Mutating a minibinder against NusB

The target was transcription antitermination protein NusB from Burkholderia pseudomallei.

Target sequence: MKKSARRQSRELATQGLYQWLLSNAAPGEIDAQLRGALGYDKADKTLLDTILHGVIREHATLAEAISPSLDRPIDQLSPVERAVLLIATYELTHQIETPYRVIINEAVELAKTFGGSDGYKYVNGVLDKLAVKLRPAETQARRGA

Starting binder: MDPKIKKVLEKIKKVIEKYEGKIDPLAISMGKGILSILINRAKREPDVEKMLKIAEETYNWMEYNFKEEYLQ

Every structure and outcome here came from computation, not from an experiment.

1. The first mutant carried N40K+R41L in helix 2 of the binder. The starting design, which served as the baseline, could not be placed reliably on NusB, so the old residues had no assignable contacts. The mutant was predicted to bind about as avidly as the baseline and was not kept. Its placement was equally uncertain.

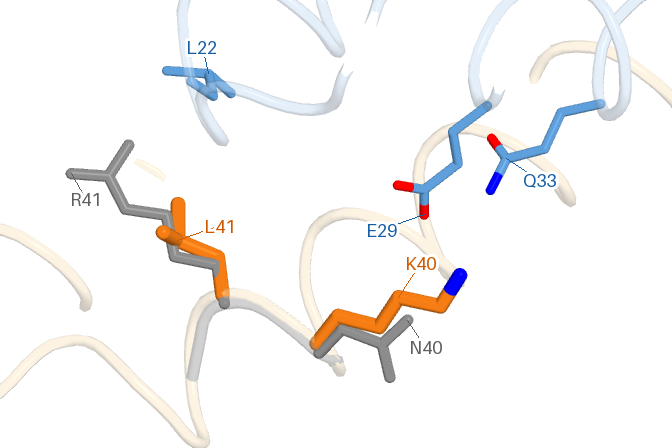
N40K+R41L near NusB L22, E29 and Q33, with the old binder overlaid on the new pose (old side chains gray, new ones orange, target residues blue). Each close-up shows one of several predicted models, with close polar atoms joined by dashes; a bond that most other predictions lack is treated as absent in the text.

2. M30Y+I37Y+Q72A put tyrosines in helix 2 and shortened the binder's last residue, all at positions with no known partners. The result was a weaker predicted hit than the baseline. No dependable binding mode emerged to show which mutation was responsible.

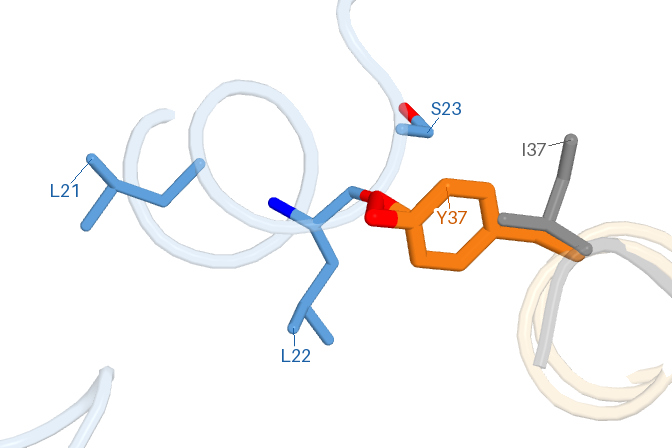
I37Y near NusB L21, L22 and S23, with the old binder overlaid on the new pose.

3. S29F+S36Y+N40E replaced small polar residues of helix 2 with two aromatics and an acid. Predicted binding probably dropped relative to the baseline. The complex remained too uncertain to suggest why.

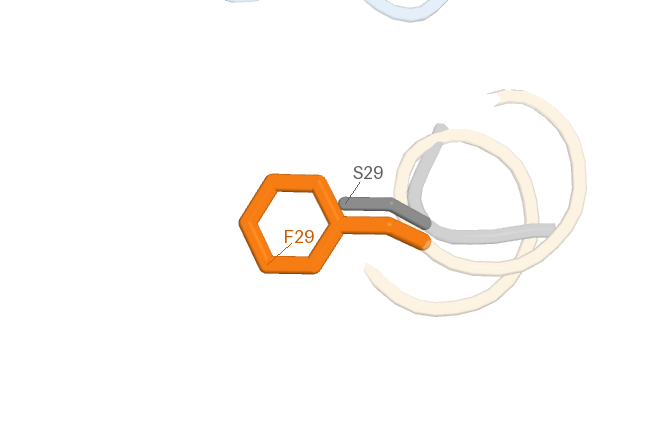
S29F, with the old binder superimposed on the new pose and no NusB residue near enough to draw.

4. S29A+W61F+N65R removed a hydroxyl from helix 2 and gave helix 3 a smaller ring and a positive charge. This binder was predicted to bind less avidly than the baseline, though with some doubt. It had no trustworthy contacts to interpret.

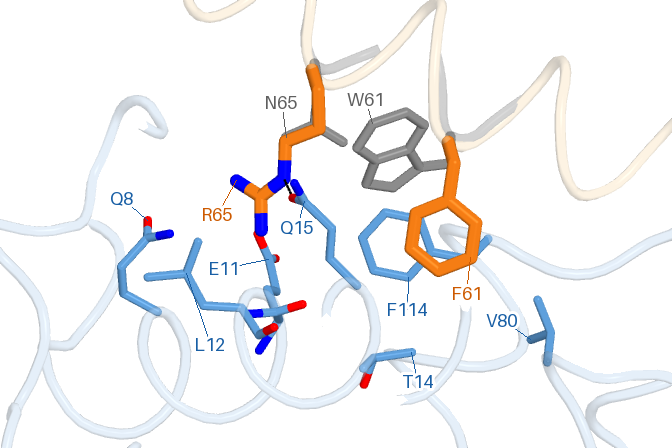
W61F+N65R near NusB E11, Q15, V80 and F114, with the old binder overlaid on the new pose.

5. I37Y+T58M exchanged beta-branched residues in helices 2 and 3 for longer side chains. By prediction, it was probably a weaker hit than the baseline. Its position on NusB stayed unresolved.

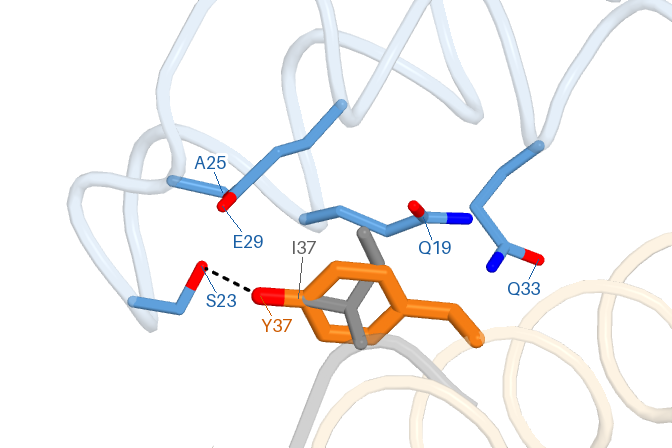
I37Y beside NusB Q19, S23, E29 and Q33.

6. S36R alone replaced a short serine in helix 2, of unknown contacts, with a long, positively charged arginine. Computed binding stayed about level, and the baseline was retained. Arginine by itself did not settle the binder onto a site.

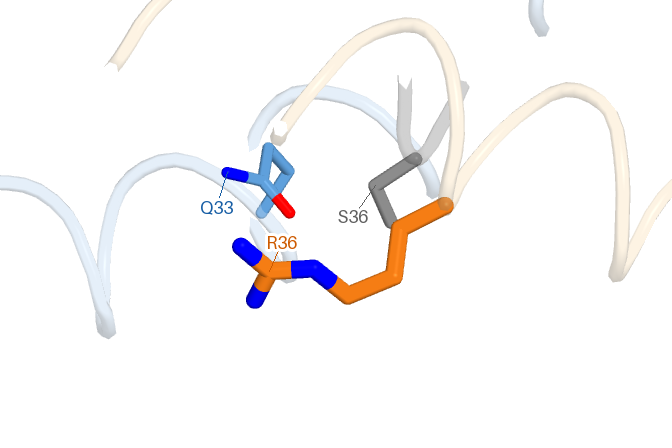
S36R beside NusB Q33.

7. S29L+I37Y+W61Y enlarged two side chains in helix 2 and swapped the tryptophan of helix 3 for tyrosine. The prediction was that it probably bound less avidly than the baseline, again without a clear placement. Every mutant containing I37Y had leaned this way, but other mutations always accompanied it, so tyrosine could not be singled out.

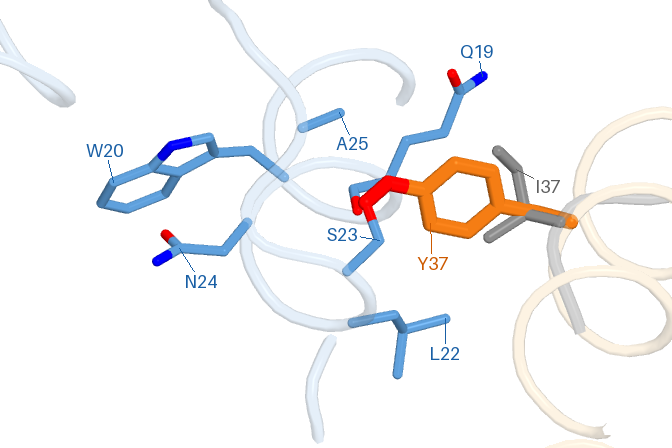
I37Y near NusB Q19, L22 and S23, with the old binder superimposed on the new pose.

8. I34W+R41G+W61L added a bulky ring and a glycine to helix 2 and removed the ring at position 61. It was probably a weaker predicted hit than the baseline. Glycine tends to destabilize helices, but no reliable complex was available to support that explanation.

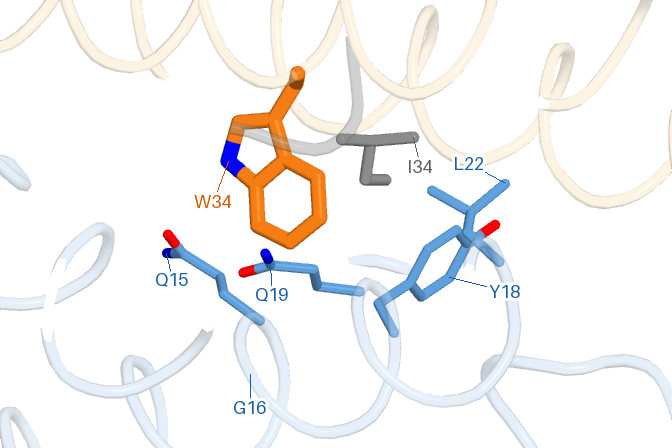
I34W among NusB Q15, Y18, Q19 and L22.

9. S36R+E69A combined the arginine in helix 2 with removal of an acid from helix 3; neither old residue had known partners. Predicted binding rose, and this mutant became the baseline. The binder now had a credible placement, with R36 resting against NusB Q33 and A69 making no consistent contact. Since S36R alone had changed little, E69A made the difference, at least alongside R36. The benefit plausibly came from losing an unfavorable glutamate or steadying the helix.

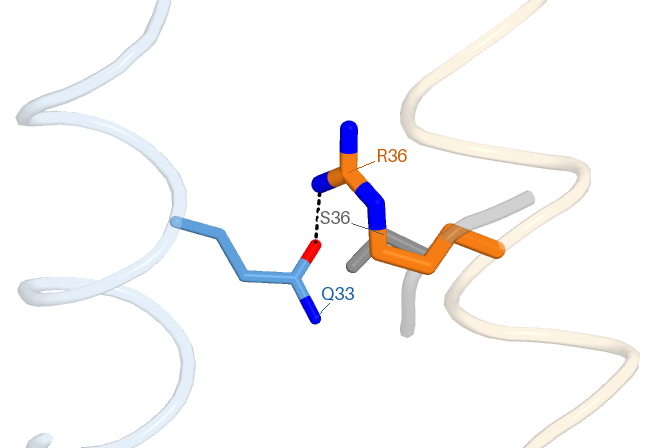
S36R next to NusB Q33.

10. M30R+I34L altered helix 2, where M30 had nestled against NusB Q15, Y18 and F114, and I34 had touched NusB Y18. The mutant was expected to bind far less avidly than the baseline. Its placement became uncertain again. A likely reason was that a charged arginine suited this largely aromatic patch poorly compared with a flexible, nonpolar methionine, although this mutant did not separate the two mutations.

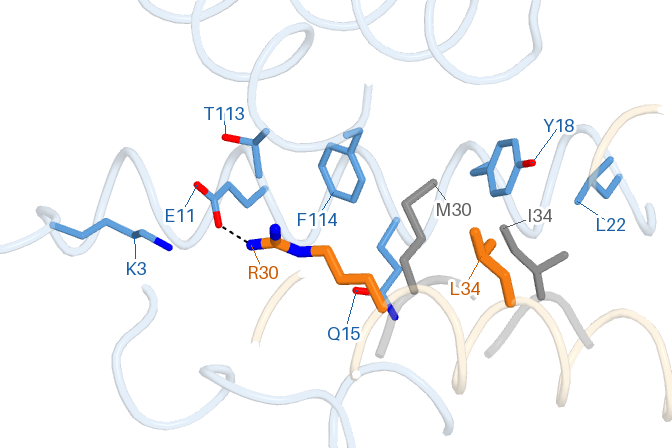
M30R+I34L near NusB Q15, Y18, L22 and F114.

11. N65D turned an amide in helix 3 into a carboxylate of similar size. N65 had lain against NusB G115 and hydrogen-bonded to the backbone of NusB G116. The mutant was a far stronger predicted hit and became the baseline. D65 switched partners, hydrogen-bonding to NusB Y18 and S78 and touching NusB V80. A carboxylate accepts hydrogen bonds well from hydroxyl groups, which probably explained the gain. Elsewhere, binder D24 and A27 met NusB T113 and F114, respectively, and binder S29 hydrogen-bonded to NusB Q15. Binder I34 left NusB Y18, and binder R41 lost its bond to NusB L22 and its packing against NusB S23, suggesting that the whole binder had shifted.

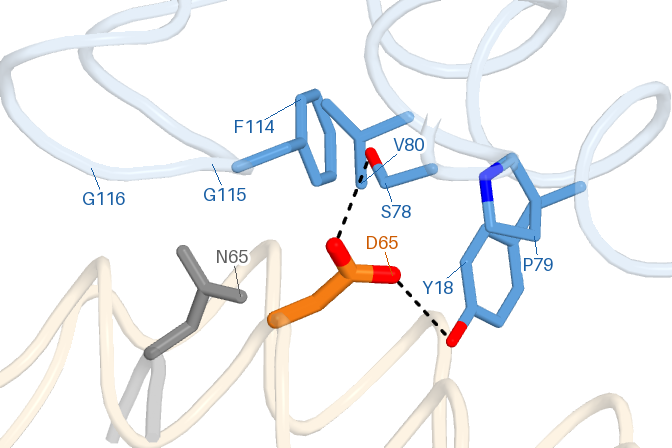
N65D among NusB Y18, S78, V80, G115 and G116.

12. E57L made a helix 3 residue that leaned on NusB L22 hydrophobic. Modelled binding stayed level, so the baseline stood. L57 touched the same leucine, and the backbone of binder M30 gained a hydrogen bond to NusB Q15. Position 57 apparently contributed too little for a better chemical match to matter.

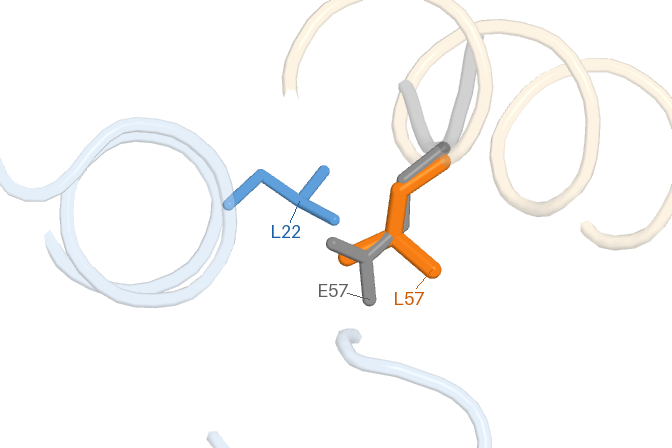
E57L beside NusB L22.

13. D24N+M62A+A69E changed a loop residue and two in helix 3. D24 had touched NusB T113, the M62 backbone had hydrogen-bonded to NusB Y18, and A69 had grazed NusB F114, G115 and G116. This binder was predicted to bind less avidly than the baseline. N24 kept its contact, but A62 only brushed NusB Y18. E69 pressed against NusB G115, while binder Q72 lost its packing with NusB G116. A poor fit for glutamate beside this loop would agree with mutant 9, though the other mutations may have shared the cost.

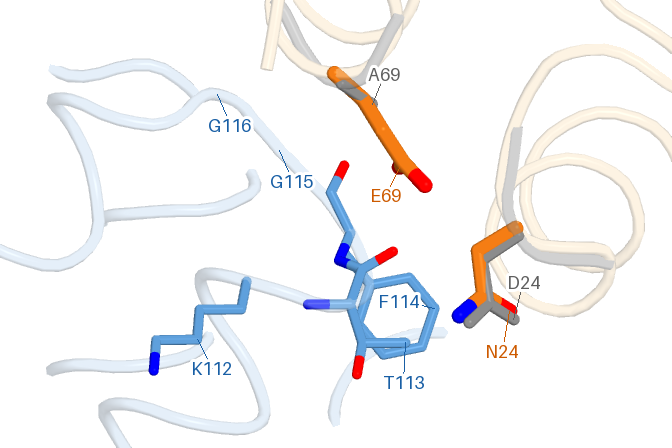
D24N+A69E near NusB K112, T113, F114, G115 and G116.

14. W61S removed the large helix 3 ring that had spread across NusB L22, L77, S78 and P79. The outcome was a weaker computed hit than the baseline. S61 reached only NusB L22 and P79, and binder M62 and D65 both lost their hydrogen bonds to NusB Y18. New contacts, such as binder Y64 with NusB S117, did not compensate. Tryptophan probably both covered this surface and held the helix in position for its polar bonds.

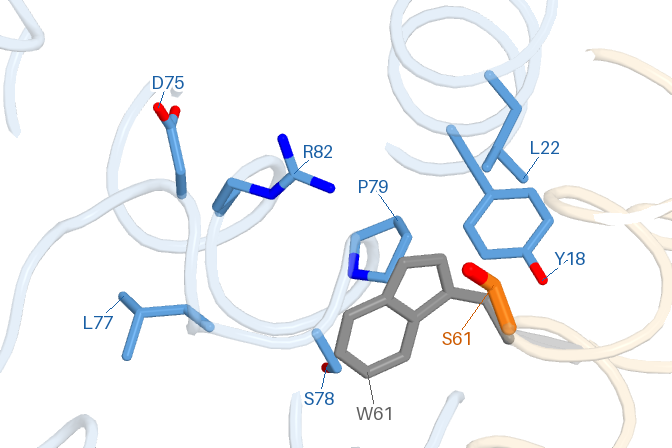
W61S facing NusB Y18, L22, L77, S78 and P79.

15. L26N+I37S+E68L made two helix 2 residues polar and one in helix 3 nonpolar. L26 had sat among NusB E11, L38, T113 and F114, I37 had lain along NusB Q19 and Q33, and E68 had skimmed NusB G115, G116 and S117. Predicted binding dropped below the baseline. N26 still touched NusB F114 and hydrogen-bonded to NusB E11, S37 bonded to NusB Q19, and L68 met NusB G116 and S117. However, binder S29, M30 and R36 lost hydrogen bonds to the target's glutamines. The new polar bonds, which compete with water, may not have repaid the lost packing.

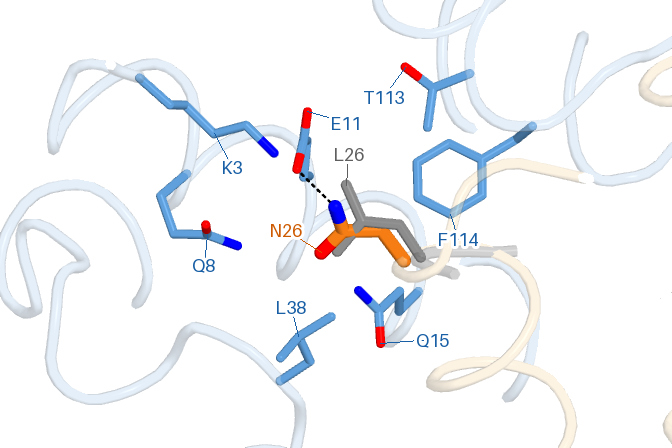
L26N among NusB E11, L38, T113 and F114.

16. I34L+R41K+E57T changed residues in helices 2 and 3. I34 had contacted NusB Q19 and L22, R41 had hydrogen-bonded to the backbone of NusB S23, and E57 had rested on NusB L22. The mutant was expected to bind slightly more avidly and became the baseline. L34 additionally reached NusB Y18, whereas K41 and T57 made only glancing contact. Binder L38 and D65 gained packing with NusB S23 and Y18, respectively, while binder A27 left NusB F114 and binder M62 lost its hydrogen bond. A snugger fit around NusB Y18 was possible, but no single mutation could take the credit.

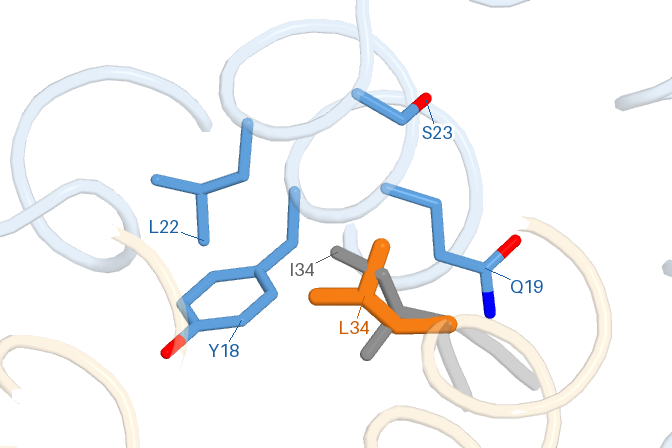
I34L beside NusB Y18, Q19, L22 and S23.

17. L34I restored isoleucine where leucine had touched NusB Y18, Q19 and L22. It was a comparable predicted hit, and the baseline was kept. I34 no longer reached NusB Y18. Among other shifts, binder K41 bonded to the backbone of NusB S23, and binder R44 lost its salt bridge with NusB E29. Either isomer thus seemed acceptable, which pointed to M30R as the likely problem in mutant 10 and left the small gain in mutant 16 unexplained.

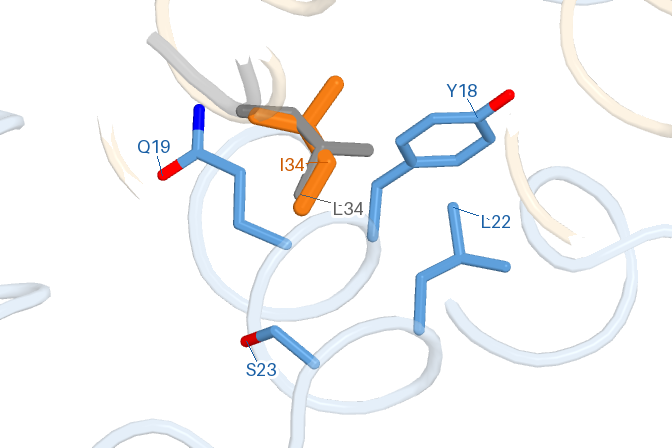
L34I beside NusB Y18, Q19, L22 and S23.

The best design overall was mutant 16, which carried I34L+S36R+R41K+E57T+N65D+E69A and was predicted to bind far more strongly than the start.

Final binder: MDPKIKKVLEKIKKVIEKYEGKIDPLAISMGKGLLRILINKAKREPDVEKMLKIAETTYNWMEYDFKEAYLQ

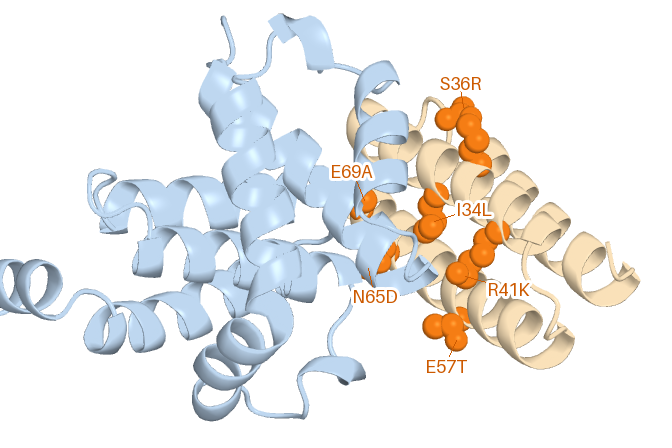
The final complex, with NusB pale blue, the binder pale orange and side chains that differ from the start as orange spheres.

On binder helix 3, the predictions most clearly favored aspartate at 65, to accept hydrogen bonds from NusB Y18 and S78, and tryptophan at 61, to cover NusB L22 and Q76 through P79. They also favored alanine over glutamate at 69, beside NusB G115. On helix 2, where the evidence came mostly from combined mutations, they favored nonpolar side chains: leucine at 26 and methionine at 30 against NusB F114, leucine or isoleucine at 34 against NusB L22, and isoleucine at 37 along NusB Q19 and Q33. Polar links from binder S29, R36 and R44 to NusB Q15, Q33 and E29, respectively, bordered this core, though their individual worth was not established. The predictions argued against shrinking position 61 to serine and, less directly, against a positive charge at 30, small polar residues at 26 and 37, or tyrosine at 37.